The target was a head-tail adaptor protein from Phyllobacteriaceae. Its site consisted of strands and adjoining loops, with exposed backbone, aromatic and aliphatic side chains, and several charged groups.

Target sequence: MAREPVDPGRLRTQFALQQLSAAPDAHGGFTEVWTHVAFVWGVVEATGPSEPVRAGDAEPVIARTIVLRADPRVQPAMRLIAGTERFIVGTVHDPDMTGRFLECRVETEVPA

Starting minibinder, 64 residues: QPSRRERLRRIAQEAAAALSKKEGIRFKIPPRRFSSARARSLLVLFERHGIGREARLLERALRQ

The two are predicted to dock like this:
């Protein structure tokens, strides 16, 4: 059948879903900030450390998979926050074609 | 030779300048390390603000 069916009982982590926006800074200008959009439920799948994702990229990244309950507000380039962990969404797809879940390939955001 | 990261950063800075001019603000991208993921997030921001030409340049560079 499907490789690994999604077990909804595992989706117990709450993520803050955020979108990048322009907002005032302390210097009379504007800078990028992450704006809260929604809370969504899911889980970070256990995977081994990932290799650097590109030749020429000087900074290694750790790619992870997050499975979420389906929510149409989840889009690529958004951020998911769980506790101190910050993940940038790369791709989003329906893992079992039921419309109930989203599988997200994400990268851990390195602090600025 | 400029790295892909440096090239992406430079294009993103030009888009930020266009956003600043279009919106009448001083928008600055912090001088932090620059990744493809950050560039993709900025691309969405620029498209939302109608910075289409510069956003297309950034998108093209991301594909390379």
């Amino acid at each position: 059948m499907a490789r690994e069916p999604v077990d909804p009982g595992r989706l117990r982590t709450q993520f803050a879903l955020q979108q990048l926006s322009a907002a005032p800074d302390a210097h009379g200008g504007f800078t990028e900030v992450w704006t809260h959009v929604a809370f969504v439920w899911g889980v970070v799948e256990a995977t081994g450390p990932s290799e650097p994702v590109r030749a020429g990229d000087a900074e290694p990244v750790i790619a992870r998979t997050i499975v979420l309950r389906a929510d149409p507000r989840v889009q690529p380039a958004m951020r998911l926050i769980a506790g101190t962990e910050r993940f940038i969404v790369g791709t989003v797809h329906d893992p079992d074609m039921t419309g109930r879940f989203l599988e997200c390939r994400v990268e851990t955001e390195v602090p600025a | 030779q400029p790295s892909r990261r440096e090239r992406l950063r430079r294009i993103a800075q030009e888009a930020a300048a266009a956003l600043s001019k279009k919106e009448g603000i001083r928008f600055k991208i912090p001088p932090r390390r620059f990744s493809s993921a950050r560039a993709r997030s900025l691309l969405v921001l620029f498209e939302r603000h109608g910075i289409g030409r510069e956003a297309r340049l950034l998108e093209r560079a991301l594909r390379q």

The structures and binding effects described here were all computed by a model, not measured. Initially, a binder loop ran along target F30, T31 and E32, while the binder's second helix lay against target L20, W34, A77 and I88. Each variant was made from, and compared with, the best design so far, called the baseline. Residues belong to the binder unless assigned to the target.

The first variant, I25->G with S36->P, was predicted to boost binding. In the loop, I25 had rested against target F30, whereas glycine only grazed target G28, G29 and F30. Position 36, at the start of the second helix, had no lasting target contact in either form. Glycine may have eased a turn and proline may have helped initiate the helix, but their contributions were not separated. Both entered the baseline.

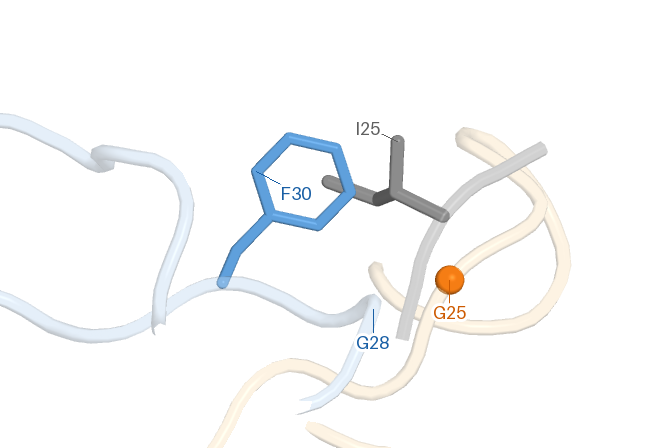
I25->G near target G28 and F30, with the old side chain in gray, the new one in orange and target residues in blue. Here and below, any dashes link polar atoms that lie close in one sampled model; a bond that most other predictions lack is treated as absent in the text.

With R26->N and I29->T, predicted affinity was lower. Loop position 26 kept its main-chain hydrogen bond to the backbone of target F30, while position 29 lost a faint contact with target E32. Elsewhere, R38 gained a salt bridge to target E109. These contacts did not readily explain the decline, and neither mutation was kept.

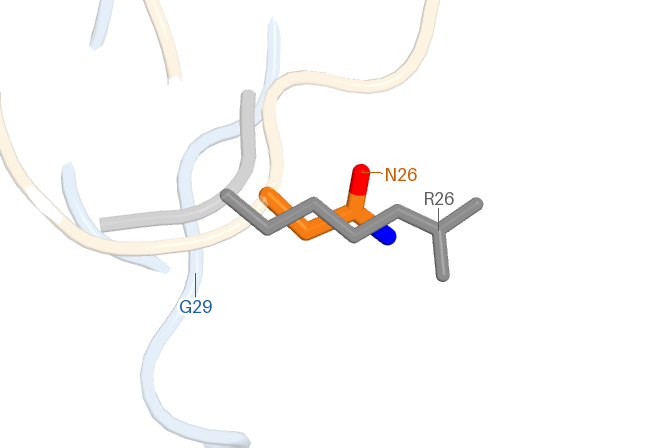
R26->N beside target G29.

Combining R4->N with A37->I was expected to hurt binding greatly. R4, in the first helix, had been near the like charge of target R54, and A37, in the second, had fitted against target I88 and E107. The variant could not be placed reliably on the target. A branched isoleucine may have been too large for the space alanine occupied, although an effect of R4->N could not be excluded.

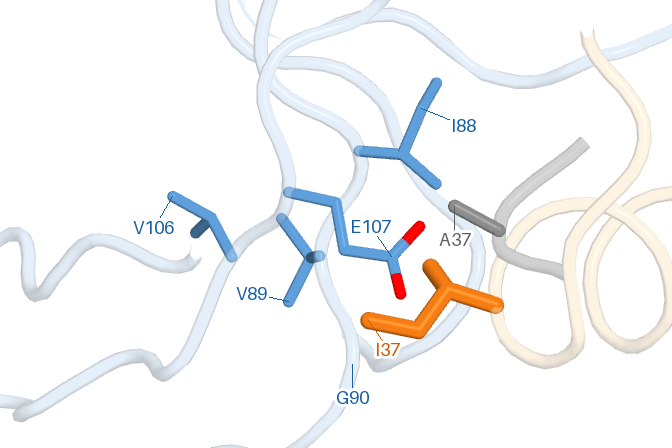
A37->I with target I88, V89, G90, V106 and E107.

The variant carrying L42->F and R48->T was far inferior by the score. Both positions lay in the second helix, where L42 had touched target L20, and R48 had leaned on target Q19 while hydrogen bonding to the backbone of target L20. No dependable binding arrangement emerged. Crowding by the aromatic ring and the short reach of threonine were both plausible causes.

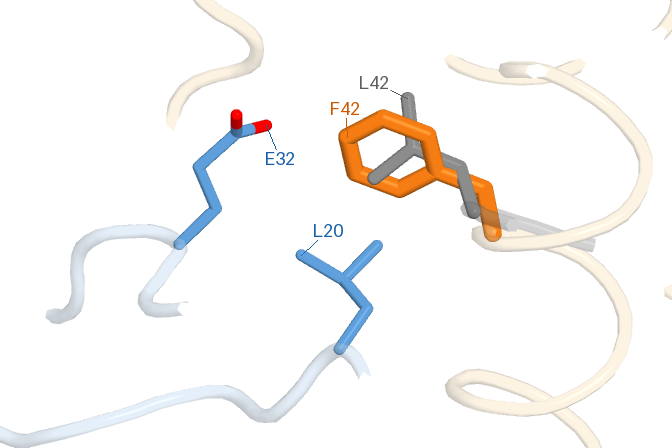
L42->F alongside target L20 and E32.

R33->K together with V44->Y was predicted to diminish binding sharply. Loop residue R33 had formed a salt bridge with target E59 and contacted target V110, while V44, in the second helix, had only brushed target Q19 and A77. The new complex was too uncertain for contacts to be assigned. Because lysine preserves the positive charge, the bulk of tyrosine was a likely suspect, though the pair did not isolate it.

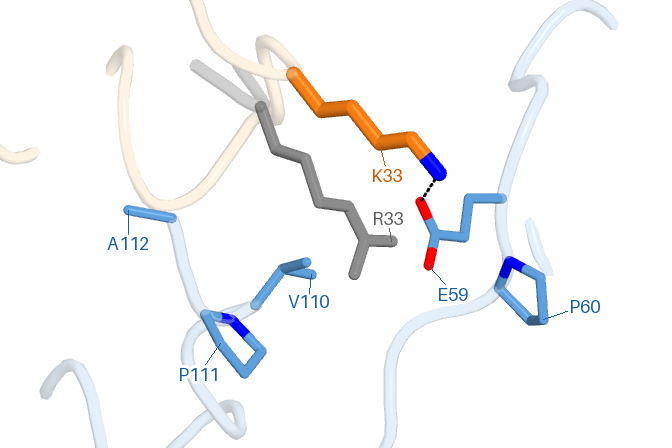
R33->K with target E59, P60, V110, P111 and A112.

For S3->P with L45->F, predicted affinity was much lower. S3, near the amino terminus, had made only a glancing contact with target D57, whereas L45 in the second helix had nestled against target L20, S21 and A22. The model found no convincing placement for the variant. Phenylalanine may have fitted poorly against this strand, but the proline could also have contributed.

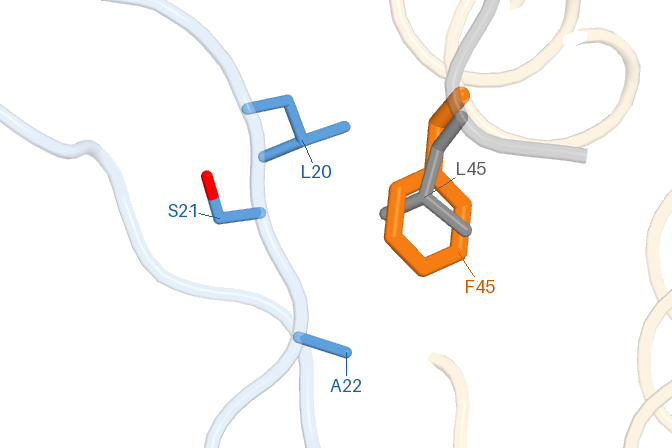
L45->F with target L20, S21 and A22.

The S35->T and E47->Q variant was expected to be a stronger binder. Neither loop position 35 nor position 47 in the second helix made a persistent target contact, before or after, so the interface offered no direct explanation. An effect on the binder's own conformation or net charge was possible. Both mutations were carried forward.

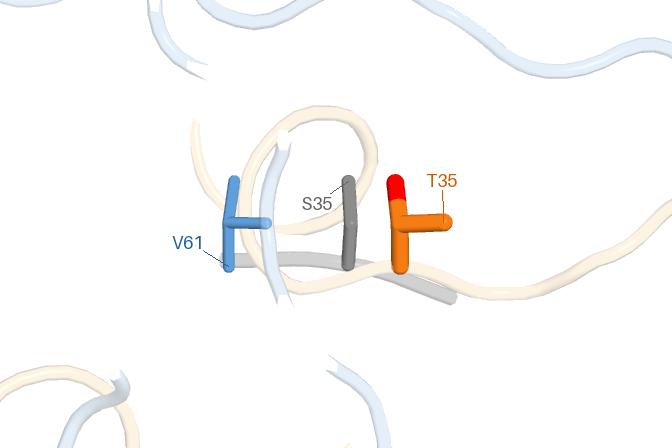
S35->T shown with target V61.

A37->N and R40->Q, both in the second helix, were together expected to hurt binding. Asparagine retained alanine's contacts with target I88 and E107 and added a hydrogen bond to the backbone of target I88. Glutamine rested on target A77, but arginine's salt bridge to target E107 was gone. Losing that charge pair, or accommodating a larger polar residue at position 37, may have outweighed the new bond. The baseline was retained.

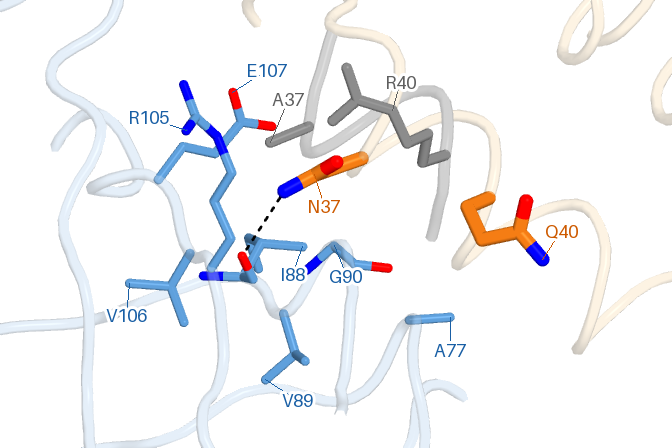
A37->N and R40->Q among target A77, I88, V89, G90, R105, V106 and E107.

Pairing K28->F with S41->V gave a far lower predicted affinity. In the loop, K28 had hydrogen bonded through its backbone to target F30 and T31. In the second helix, S41 had sat against target L20 and W34 and bonded to the backbone of target A77. The variant's position on the target was unresolved. Valine lacks a hydroxyl and adds a branch, which probably suited this spot poorly, although phenylalanine might also have disturbed the loop.

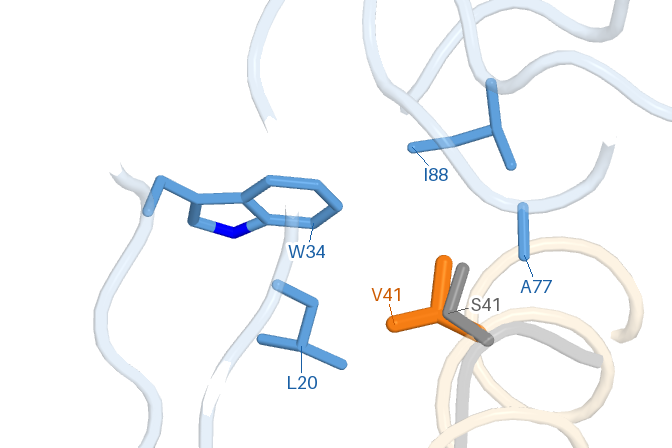
S41->V with target L20, W34, A77 and I88.

F27->L plus R40->V was markedly inferior by the score. The F27 ring had extended from the loop across target A22, F30, T31 and E32, and R40 had paired with target E107. No trustworthy complex was obtained. Leucine offers less flat surface than phenylalanine and valine cannot form a salt bridge, so either loss could have been responsible.

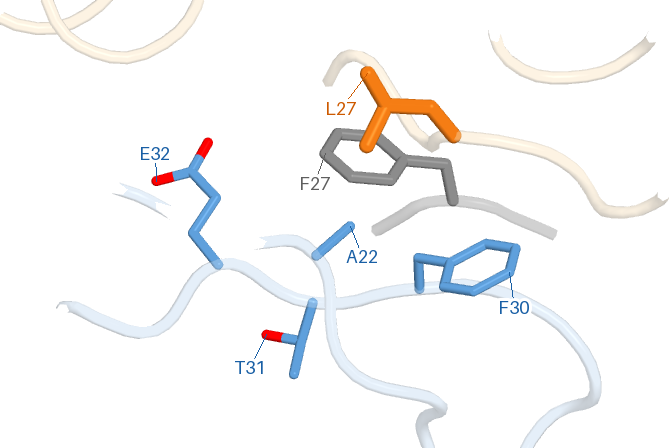
F27->L with target A22, F30, T31 and E32.

Introducing P30->D and I51->V was expected to help binding. Proline had simply lain against target E32, whereas aspartate formed a backbone hydrogen bond to it. Loop position 51 remained without lasting target contact. Elsewhere, R38 gained a salt bridge to target E109 while approaching the positive target R79, and R33 lost its bridge to target E59. Replacing proline frees a backbone amide, which may have extended the loop's pairing with the target strand, though this mutation was not tested alone. Both joined the baseline.

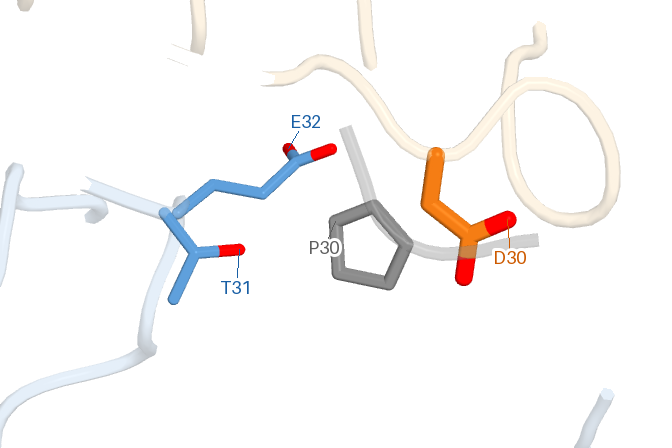
P30->D next to target T31 and E32.

The variant with S3->L and F27->S was expected to be a much weaker binder. S3 had scarcely reached target D57, while F27 had covered target A22, F30, T31 and E32. New contacts could not be established with confidence. Both variants that replaced F27 fared badly, suggesting that the aromatic ring was an anchor, although each carried a second mutation.

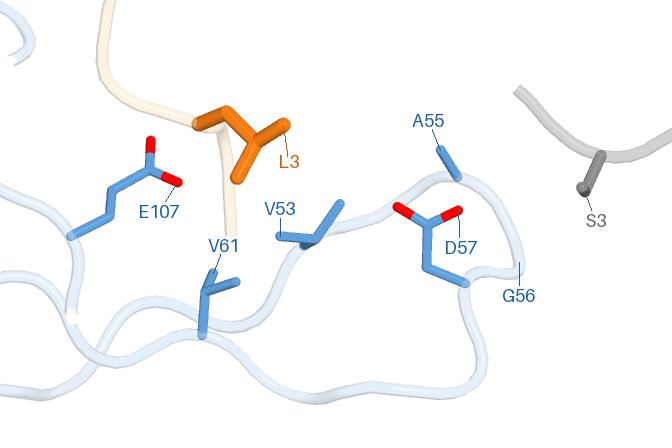
S3->L, superimposed on the baseline's pose, with target V53, A55, G56, D57, V61 and E107.

R32->N with L45->N was predicted to diminish binding severely. Loop residue R32 had only skimmed target A112, whereas L45 had contacted target L20, S21 and A22. The model did not settle on a bound arrangement. Exchanging leucine for a small polar side chain seemed the likelier cause, and the earlier phenylalanine variant hinted that shape mattered here as well as hydrophobicity.

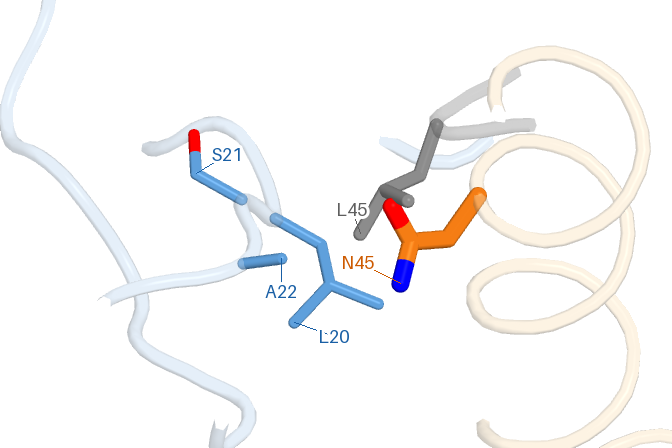
L45->N beside target L20, S21 and A22.

The single mutation E23->L gave a higher predicted affinity. Both side chains, in the first helix, lay against target F30, but leucine presumably made a better partner for the nonpolar ring than a charged glutamate did. The gain came even though R48 lost its contact with target Q19. L23 became part of the baseline.

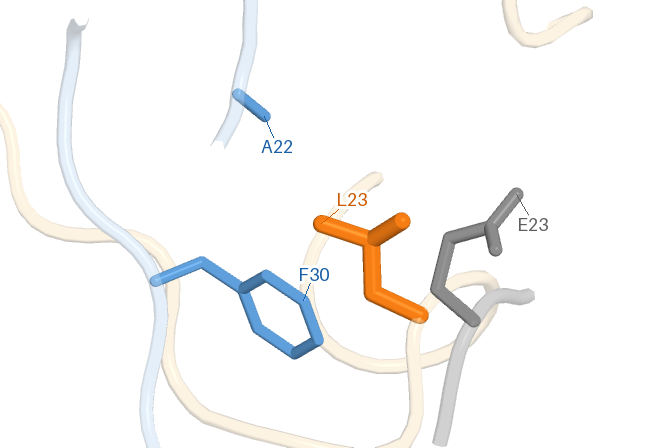
E23->L with target A22 and F30.

G25->L alone was inferior by the score. Leucine rested on target F30, where glycine had lightly touched target G28, G29 and F30. K28 gained a backbone hydrogen bond to target T31, but R38 lost contact with target W34. Together with the earlier replacement of isoleucine, this suggested that glycine's backbone freedom was worth more here than extra hydrophobic contact. Glycine was kept.

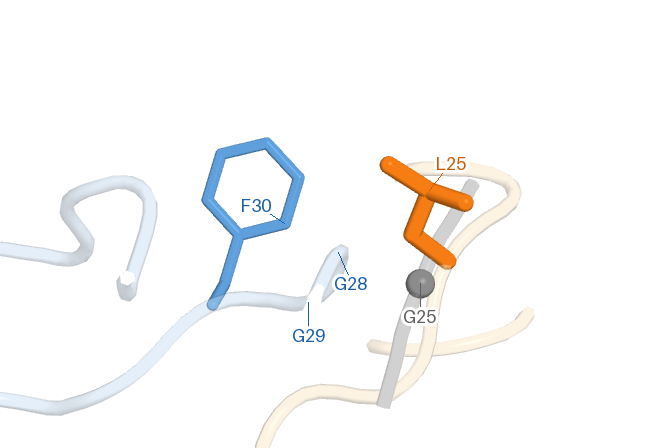
G25->L near target G28, G29 and F30.

The combination of R4->D and G24->W was expected to hurt binding substantially. Aspartate removed the like-charge encounter with target R54 but formed no stable contact in its place. G24 had grazed target F30, and tryptophan made no sustained contact at all. These small contact changes did not account for so large a decline, but the loop may have needed glycine to turn out of the first helix.

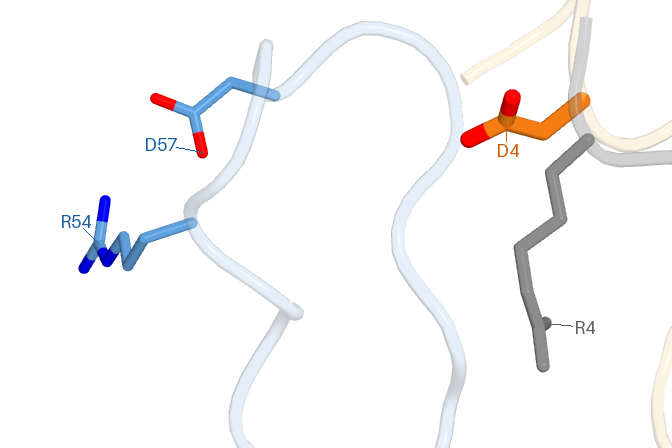
R4->D with target R54 and D57.

R5->Q left predicted affinity essentially unchanged. Arginine, in the first helix, had formed a salt bridge with target E59, and glutamine made no regular target contact. That bridge apparently contributed little, as is common for charge pairs exposed to water. The baseline kept R5.

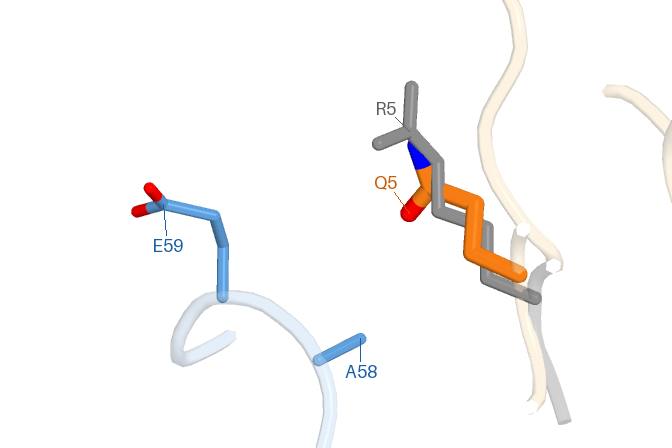
R5->Q with target A58 and E59.

With S41->H and L45->K, the design was expected to be a far weaker binder. S41 had fitted against target L20 and W34 while bonding to the backbone of target A77, and L45 had touched target S21 and A22. No reliable bound structure resulted. Histidine may have been too bulky and lysine too polar, consistent with earlier variants at these positions, but their effects were not separable.

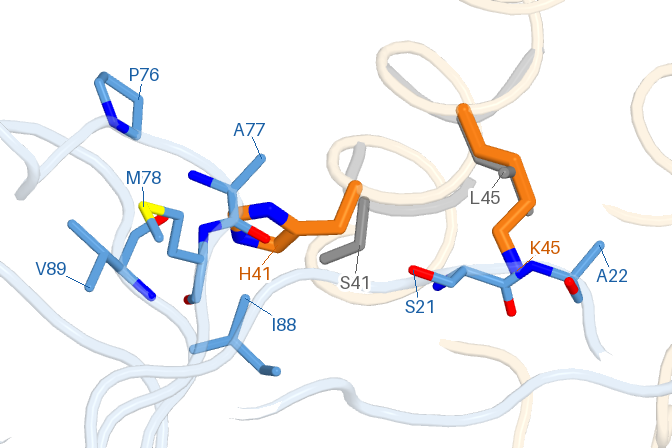
S41->H and L45->K, superimposed on the baseline's pose, with target S21, A22, P76, A77, M78, I88 and V89.

The best design overall was the baseline established by E23->L, which also carried I25->G, P30->D, S35->T, S36->P, E47->Q and I51->V. It was far superior to the starting design by the score, and its interface was predicted with confidence.

Final sequence: QPSRRERLRRIAQEAAAALSKKLGGRFKIDPRRFTPARARSLLVLFQRHGVGREARLLERALRQ

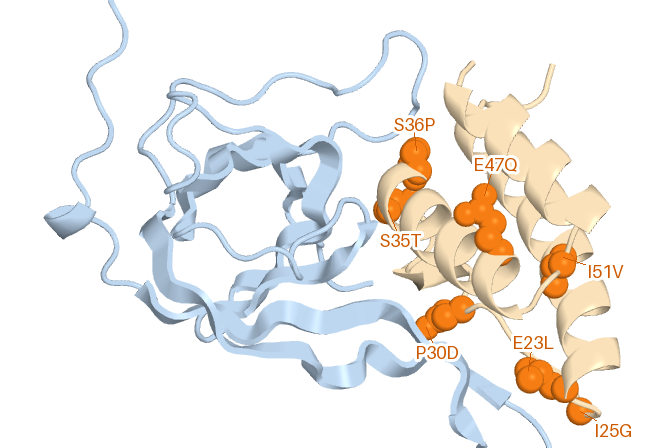
The whole final complex, with the target in pale blue, the binder in pale orange and side chains that differ from the start as orange spheres.

The predictions favored a binder whose loop paired with the target strand, using the backbone of positions 26 and 28 at target F30 and that of a non-proline residue at position 30 at target E32. Around this pairing they favored an aromatic ring at 27, a hydrophobic leucine at 23 and flexible glycines at 24 and 25. In the second helix, the preferred face had a small alanine at 37 against target I88, a small hydrogen-bonding serine at 41 by target L20, W34 and A77, and leucines at 42 and 45 along target L20 to A22. Positive R38 and R40 met target E32, E109 and E107, whereas salt bridges to target E59 appeared dispensable. The changes to avoid, inferred mostly from paired mutations, were added bulk at 24, 25, 37, 41, 42 or 44, an aromatic or polar residue at 45, and loss of the ring at 27 or the charge at 40.